# Nanobody variants against a Variovorax MqsR family toxin

An arginine on one of the target's helices met several side chains of the starting nanobody, with a methionine and an alanine about a turn away. The target was a type II toxin-antitoxin system MqsR family toxin from an unclassified Variovorax. All structures and binding effects here came from computation, not measurement.

Target sequence: MLRLGRISFKPDDSAMEKSKPRWSLSVVRALAVEGRWAVSHSALAGAARLGLDAAGLLRLVMALGSADFHRSMNRAADRRSWQDVYRTAGATGCVELKLSAQAELLIASCQACRP

Starting nanobody: QVQLVESGGGLVQAGGSLRLSCAASGISSRAKLMGWYRQAPGKERELVAGINLNDGYTYYADSVKGRFTISRDNAKNTVYLQMNSLKPEDTAVYYCAADDFGRFTYGYWGQGTQVTVSS

This is the structural model for those sequences.
């Protein structure tokens, strides 16, 4: 009998989460359409540098596809720290978004993709 | 050069139906989102319906949900708006739009087509 009990499997922290977002785009889109969304100060500032206001950010989220998913991240041990990272093409280059969808959609970051 | 051309507008009695078409050229490599907007005299332009060009996800303003359907024909690069159970408050100029995400605005707009719903 081989029963591994509570062995904490600690994979490379990006490997499994790169294949699955924490929240489906269906959930993300539903929250956006229902008006249940917010944008962080840093995401608004980053969007402004890319020529986007809050409405433009929302349109960018509605335009995301599954192929734009980059990875999921957890910054702390609790569920509130999960963020899904998307990378999508804009007219002037690659744009990176970080978002979460716990109780509402939070657009936590918007910036040009780094080289 | 991106061009969006609407057609299908007209005069219709309340309860009737119309189908709008938007023929797009030159947009296939950049635009990921298309939609229909409308503007009545003296009012601000508002979203009616949108479609994600990659996976076909559709969304609607509450005022038209259940009555209007957005769809597309990938082979012809054309987006449609089927409008059923029309009401006088649906009277407006209807615009097709496509986002290009490099600017603050919706990147490209059609010329508009008038829809008039009489009681």

Numbering runs sequentially along each chain, not by an antibody scheme. Every swap was made in the binder, on the best design so far, called the reference. Target residues are labelled as such.

## 1. R30→F, Y106→Q

The interface after R30→F and Y106→Q was plausibly as stable as before. In CDR1, F30 settled against target A89, G90 and A91, where arginine had only grazed G90. In CDR3, Q106 gave up tyrosine's packing on target R59. Gain and loss may have cancelled, and neither swap was kept.

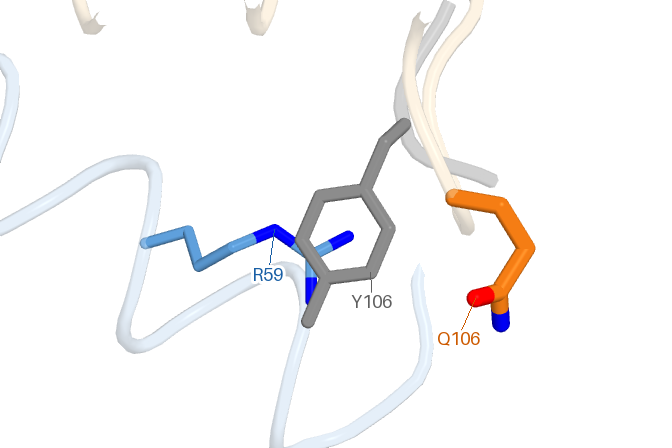
Y106→Q beside target R59, with the old side chain gray, the new one orange and target residues blue. Throughout, dashed lines are the polar contacts of just the one model drawn; the discussion ignores those that don't recur across predictions.

## 2. N52→K

N52→K was predicted to reduce affinity sharply relative to the reference, and was dropped. This CDR2 asparagine had hydrogen-bonded to the backbone of target M62, A63 and L64. Lysine yielded no reliable pose, suggesting that the spot needed a short, neutral amide.

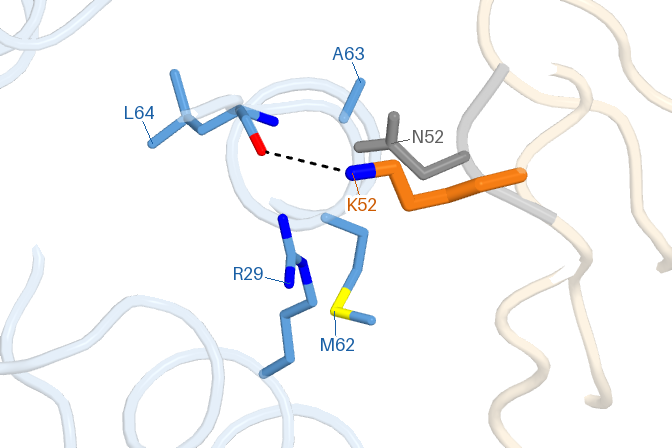
N52→K with target R29, M62, A63 and L64.

## 3. L33→D

Variant L33→D came out as likely a far looser binder and was discarded. The CDR1 leucine had rested on target R59, M62 and A63, and aspartate left the complex unresolved. Burying a charge on this largely nonpolar patch probably cost more than the nearby arginine could repay.

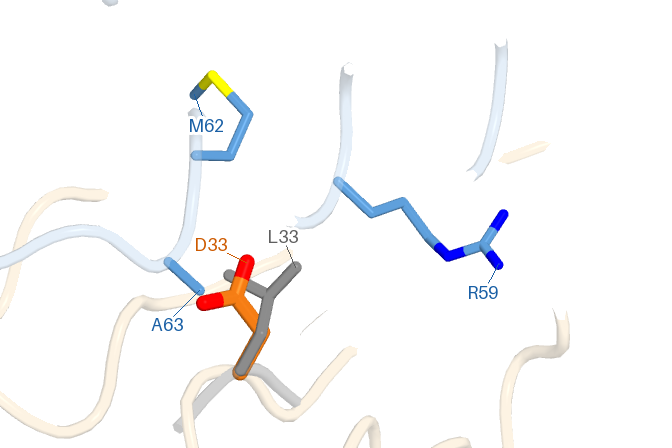
L33→D laid onto the earlier pose, with target R59, M62 and A63.

## 4. L33→P, Y106→N

The L33→P and Y106→N swaps severely compromised predicted affinity and were rejected. Both original residues had packed against target R59, and no dependable pose remained. Since Y106 had been replaced tolerably in variant 1, proline was the likelier culprit, lacking leucine's reach and constraining the backbone.

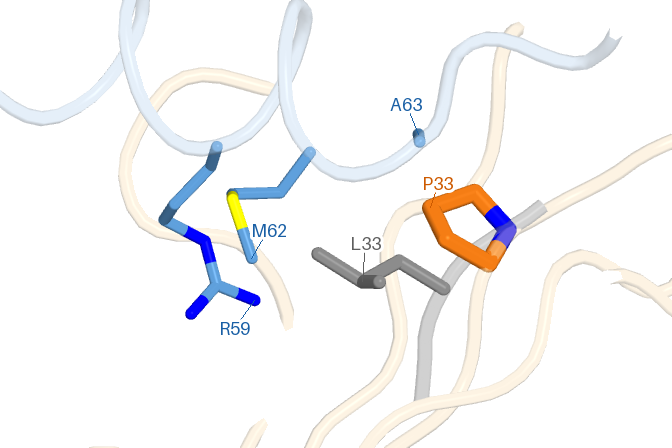
L33→P with target R59, M62 and A63.

## 5. T105→N

The computed consequence of T105→N was strengthened binding. This CDR3 threonine had only brushed target R59, whereas asparagine hydrogen-bonded to the backbone of target G51. Its amide apparently gave the loop an extra anchor, and the variant became the reference.

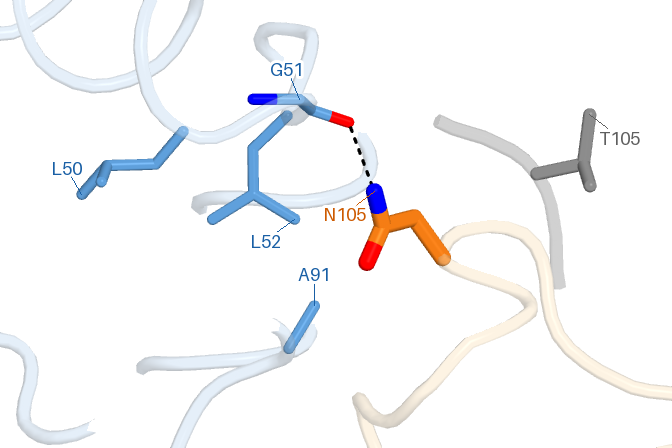
T105→N with target L50, G51, L52 and A91, the old binder laid onto the new pose.

## 6. A31→I, K32→R, F101→V, Y106→E

Together, A31→I, K32→R, F101→V and Y106→E were a predicted setback and were not kept. R32 gained a salt bridge to target D68 but lost lysine's bond to the target A89 backbone. V101 touched target A89 instead of phenylalanine's broader patch on target R59, L60 and A63. Positions 31 and 106 contributed little before or after. Lost aromatic packing may have outweighed the gains, though no swap was isolated.

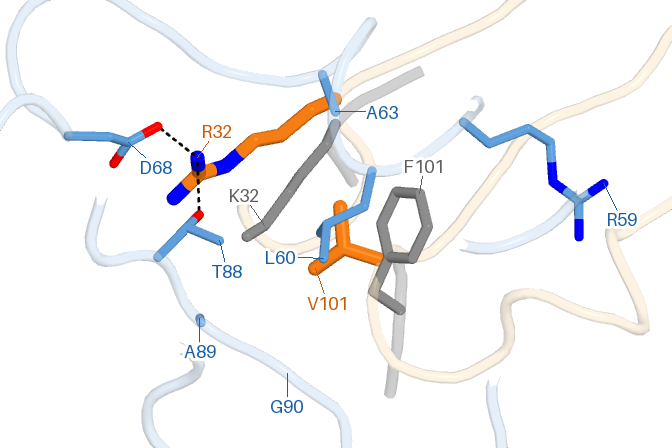
K32→R and F101→V with target R59, L60, A63, D68, T88 and A89.

## 7. K32→R, N54→R

With K32→R and N54→R, the interface was plausibly more stable, and both entered the reference. R32 preserved lysine's contacts with target A63, T88 and A89. In CDR2, N54 had scarcely reached target A63, but R54 bonded to its backbone and formed a salt bridge with target D68. The pose shifted, bringing F101 onto target A89 and G90 and costing N52 its bond to target A63. R54's new contacts offered a plausible explanation, although the swaps came as a pair.

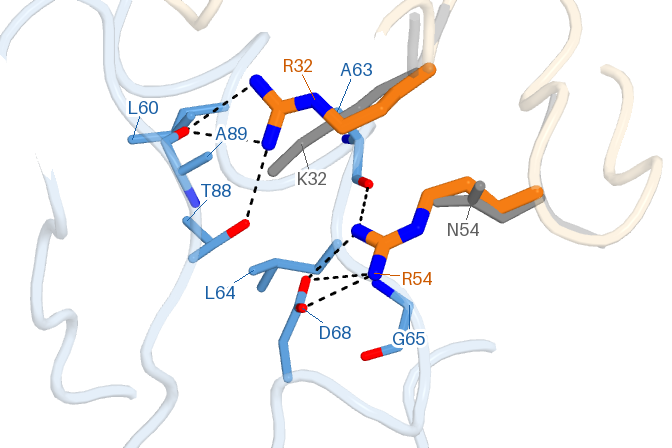
K32→R and N54→R with target A63, D68, T88 and A89, the old binder laid onto the new pose.

## 8. F101→Q

F101→Q was predicted to preserve the reference's affinity and was not adopted. Phenylalanine had lain against target A89, G90 and A91, which glutamine at most skimmed. Binder F104 picked up packing on target G56, perhaps compensating.

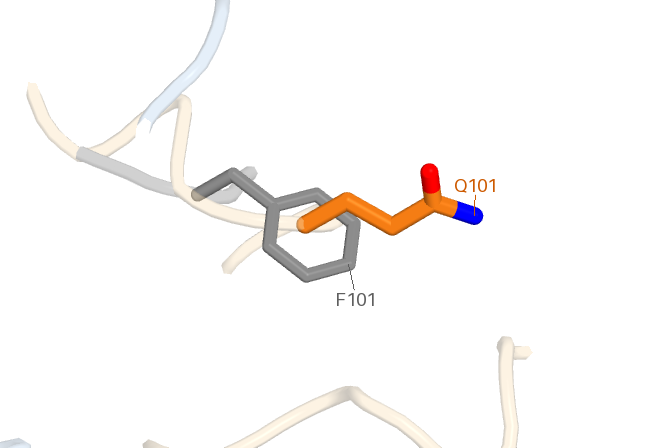
F101→Q, the old binder laid onto the new pose, with no target residue close enough to draw.

## 9. D55→W

Variant D55→W was likely far looser than the reference and was dropped. The CDR2 aspartate had formed a salt bridge with target R29. Tryptophan removed that charge and added bulk, either of which could explain why no credible pose emerged.

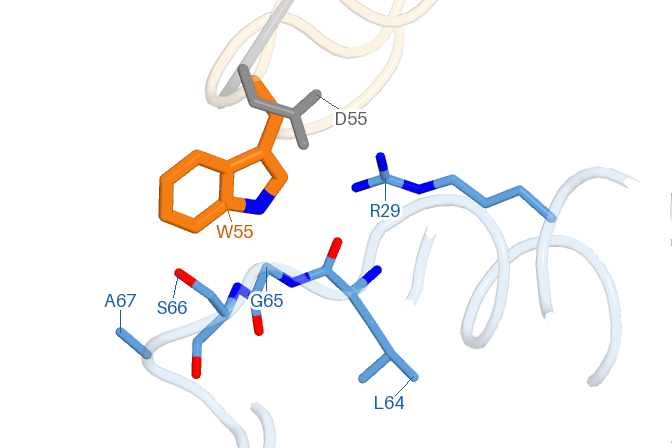
D55→W laid onto the earlier pose, with target R29, L64, G65 and S66.

## 10. Y57→R

The Y57→R swap greatly compromised modelled affinity and was rejected. The CDR2 tyrosine had packed on target R29 and M62, and arginine gave no trustworthy pose. Losing the ring while placing a positive charge beside the target's arginine probably both hurt.

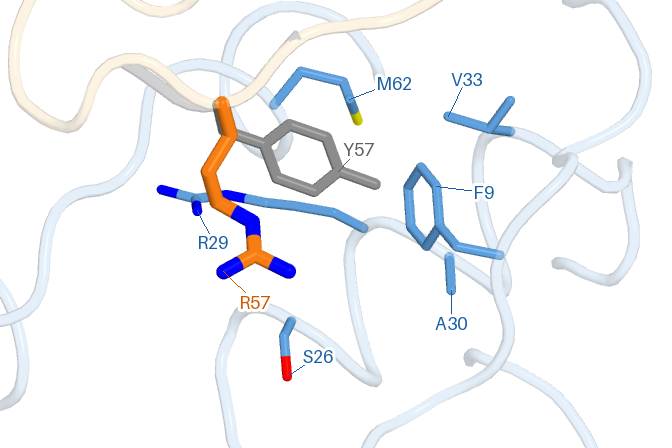
Y57→R laid onto the earlier pose, with target R29, A30, V33 and M62.

## 11. N52→D, D55→T, Y57→H, Y59→R

The expected consequence of N52→D, D55→T, Y57→H and Y59→R was much weaker binding, so none was kept. The original residues had supplied bonds to the target M62 and L64 backbone, the bridge to target R29, and aromatic cover for target R29, V33 and M62. The pose became indeterminate, and blame could not be divided.

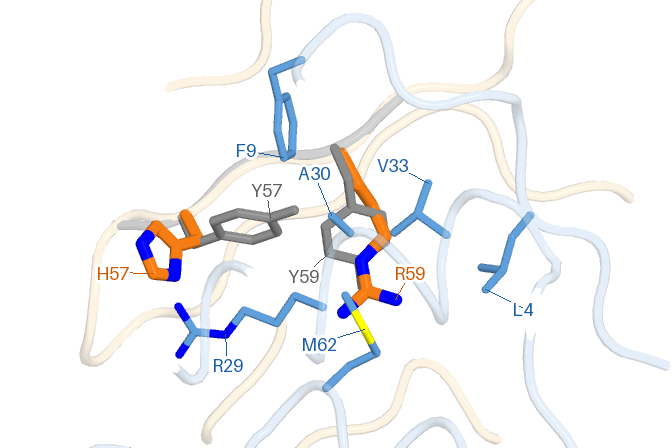
Y57→H and Y59→R laid onto the earlier pose, with target R29, A30, V33 and M62.

## 12. S29→P, R30→S

S29→P with R30→S amounted to a neutral change in predicted binding. Neither CDR1 position held a lasting contact before or after, although F101 slipped off target A89 and G90. The reference stayed unchanged.

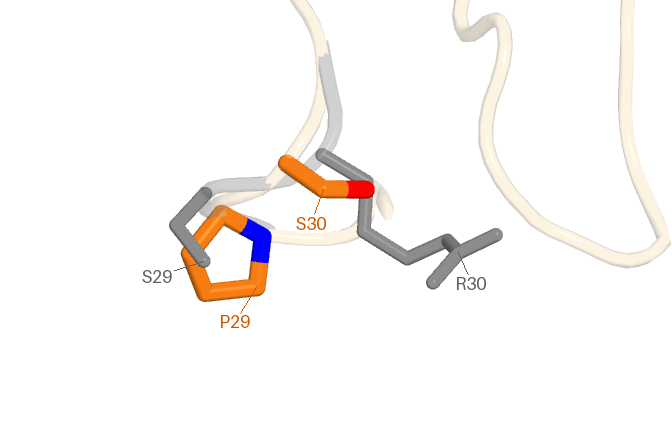
S29→P and R30→S, with no target residue close enough to draw.

## 13. N52→V, R54→Y, Y59→W, R103→W

After N52→V, R54→Y, Y59→W and R103→W, the interface was plausibly much less stable, and the variant was discarded. W59 still covered target V33 and M62, and W103 still met target A91. However, V52 traded backbone hydrogen bonds for packing on target R29, and Y54 lost the bonds to target A63 and D68. These polar losses seemed the likeliest cause.

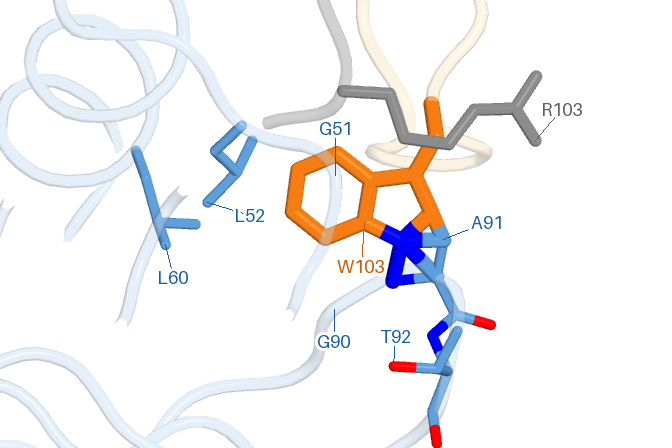
R103→W with target L60, G90, A91 and T92.

## 14. S29→P, R30→S, F101→Q, G107→S

Combining S29→P, R30→S, F101→Q and G107→S was predicted to enhance affinity, and all were carried forward. Positions 29, 30 and 107 made no persistent contact, and Q101 again gave up packing on target A89 to A91. Elsewhere, R32 moved its packing from target A63 to A89, framework Y37 hydrogen-bonded to target R59, and F104 reached target G56.

The first three swaps had been neutral in variants 8 and 12, so G107→S or the combination may have reseated the loops. G107→S was never tested alone.

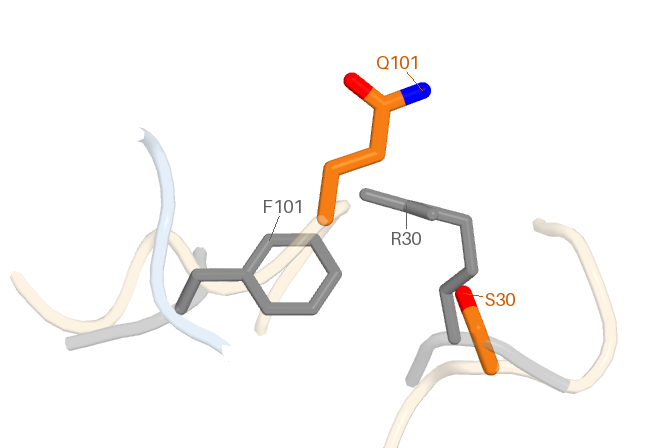
F101→Q and R30→S, the old binder laid onto the new pose, with no target residue close enough to draw.

## 15. R54→N, Y57→D, F104→W, N105→R

The variant with R54→N, Y57→D, F104→W and N105→R was likely far looser, lacked a convincing pose and was dropped. It disturbed both the CDR2 hold on target R29 and D68 and the CDR3 hold, where F104 had covered target G56, R59, L60 and A63 and N105 had bonded to the target backbone. No single cause could be picked out.

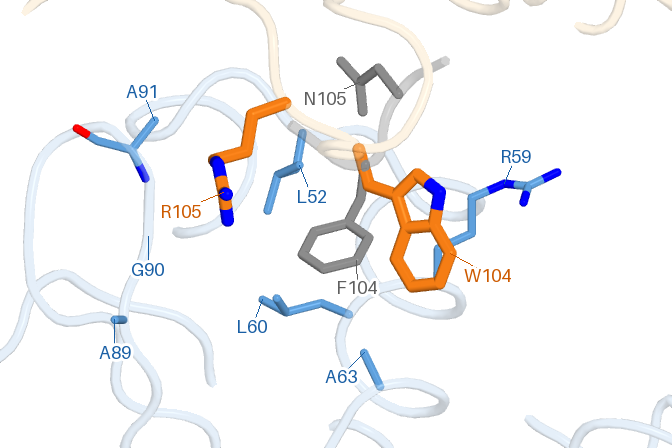
F104→W and N105→R with target L52, R59, L60 and A63.

## 16. N105→Y

The N105→Y swap badly compromised predicted affinity and was rejected. Asparagine had bonded to the backbone of target G51 and D53 and packed on target L52, while tyrosine only grazed target R59. Y37 also lost its bond to target R59. Like the original threonine, the ring apparently could not match the amide's fit.

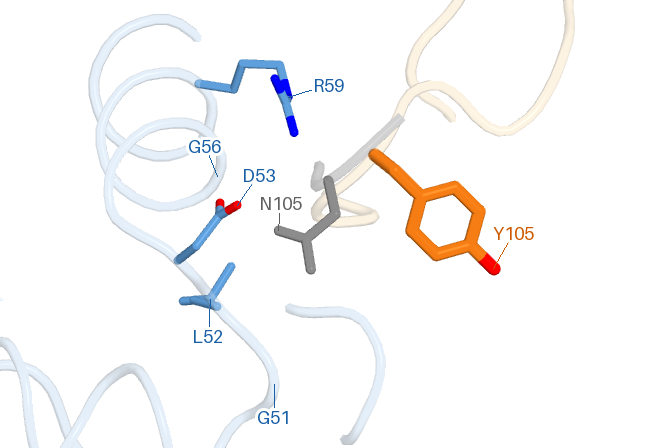
N105→Y with target G51, L52, D53 and R59.

## 17. R32→H, L33→D

The modelled consequence of R32→H and L33→D was greatly weakened binding, with no settled pose, and neither was kept. R32 had bonded to target T88 and A89, and L33 had covered target R59, M62 and A63. L33→D had been enough for such a loss in variant 3, so histidine's effect remained unknown.

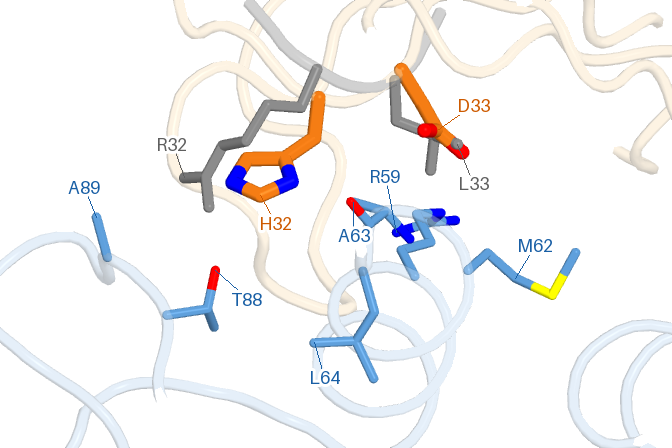
R32→H and L33→D laid onto the earlier pose, with target R59, M62, A63, T88 and A89.

## 18. R54→K

R54→K was a large predicted setback and was discarded. Despite keeping the charge, lysine held neither the target A63 backbone nor target D68. R32 took over those partners, while Y37 lost target R59 and F104 lost target G56. Arginine's branched guanidinium group, able to bond in several directions, probably mattered beyond its charge.

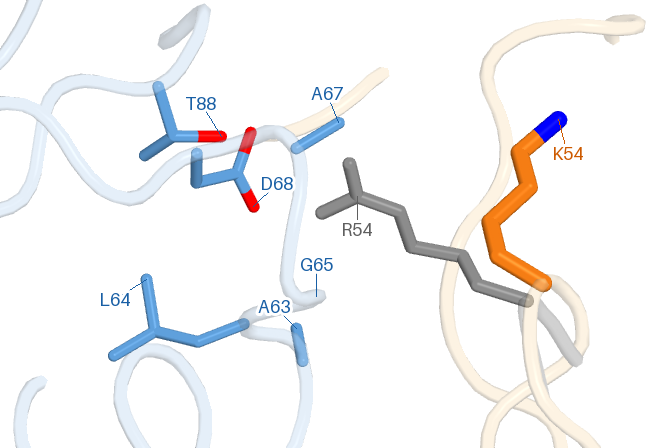
R54→K with target A63, L64, G65 and D68.

## The resulting design

Variant 14 was the best overall, carrying S29→P, R30→S, K32→R, N54→R, F101→Q, T105→N and G107→S. It was predicted to bind far better than the start, with a confidently modelled interface.

Final nanobody: QVQLVESGGGLVQAGGSLRLSCAASGISPSARLMGWYRQAPGKERELVAGINLRDGYTYYADSVKGRFTISRDNAKNTVYLQMNSLKPEDTAVYYCAADDQGRFNYSYWGQGTQVTVSS

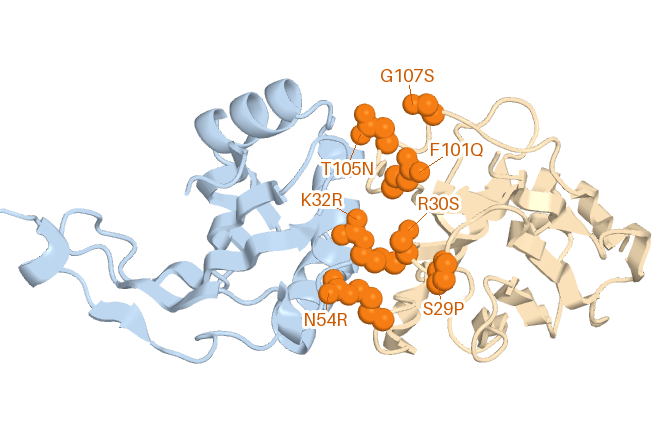
The final complex, target pale blue and binder pale orange, with side chains that differ from the start as orange spheres.

## What the target wants

The predictions favored nonpolar cover on the helix bearing target R59, M62 and A63, supplied by binder L33 and F104, with Y57 and Y59 extending it to target R29 and V33. Around that core, they favored short amides at binder positions 52 and 105 to engage exposed target backbone, aspartate at 55 for target R29, and arginine at 54 for target D68. Either lysine or arginine at binder position 32 reached target T88.

Binder positions 29, 30 and 101 tolerated some change. The predictions argued against aspartate and probably proline at 33, lysine at 52 or 54, arginine at 57, and bulky rings at 55 or 105.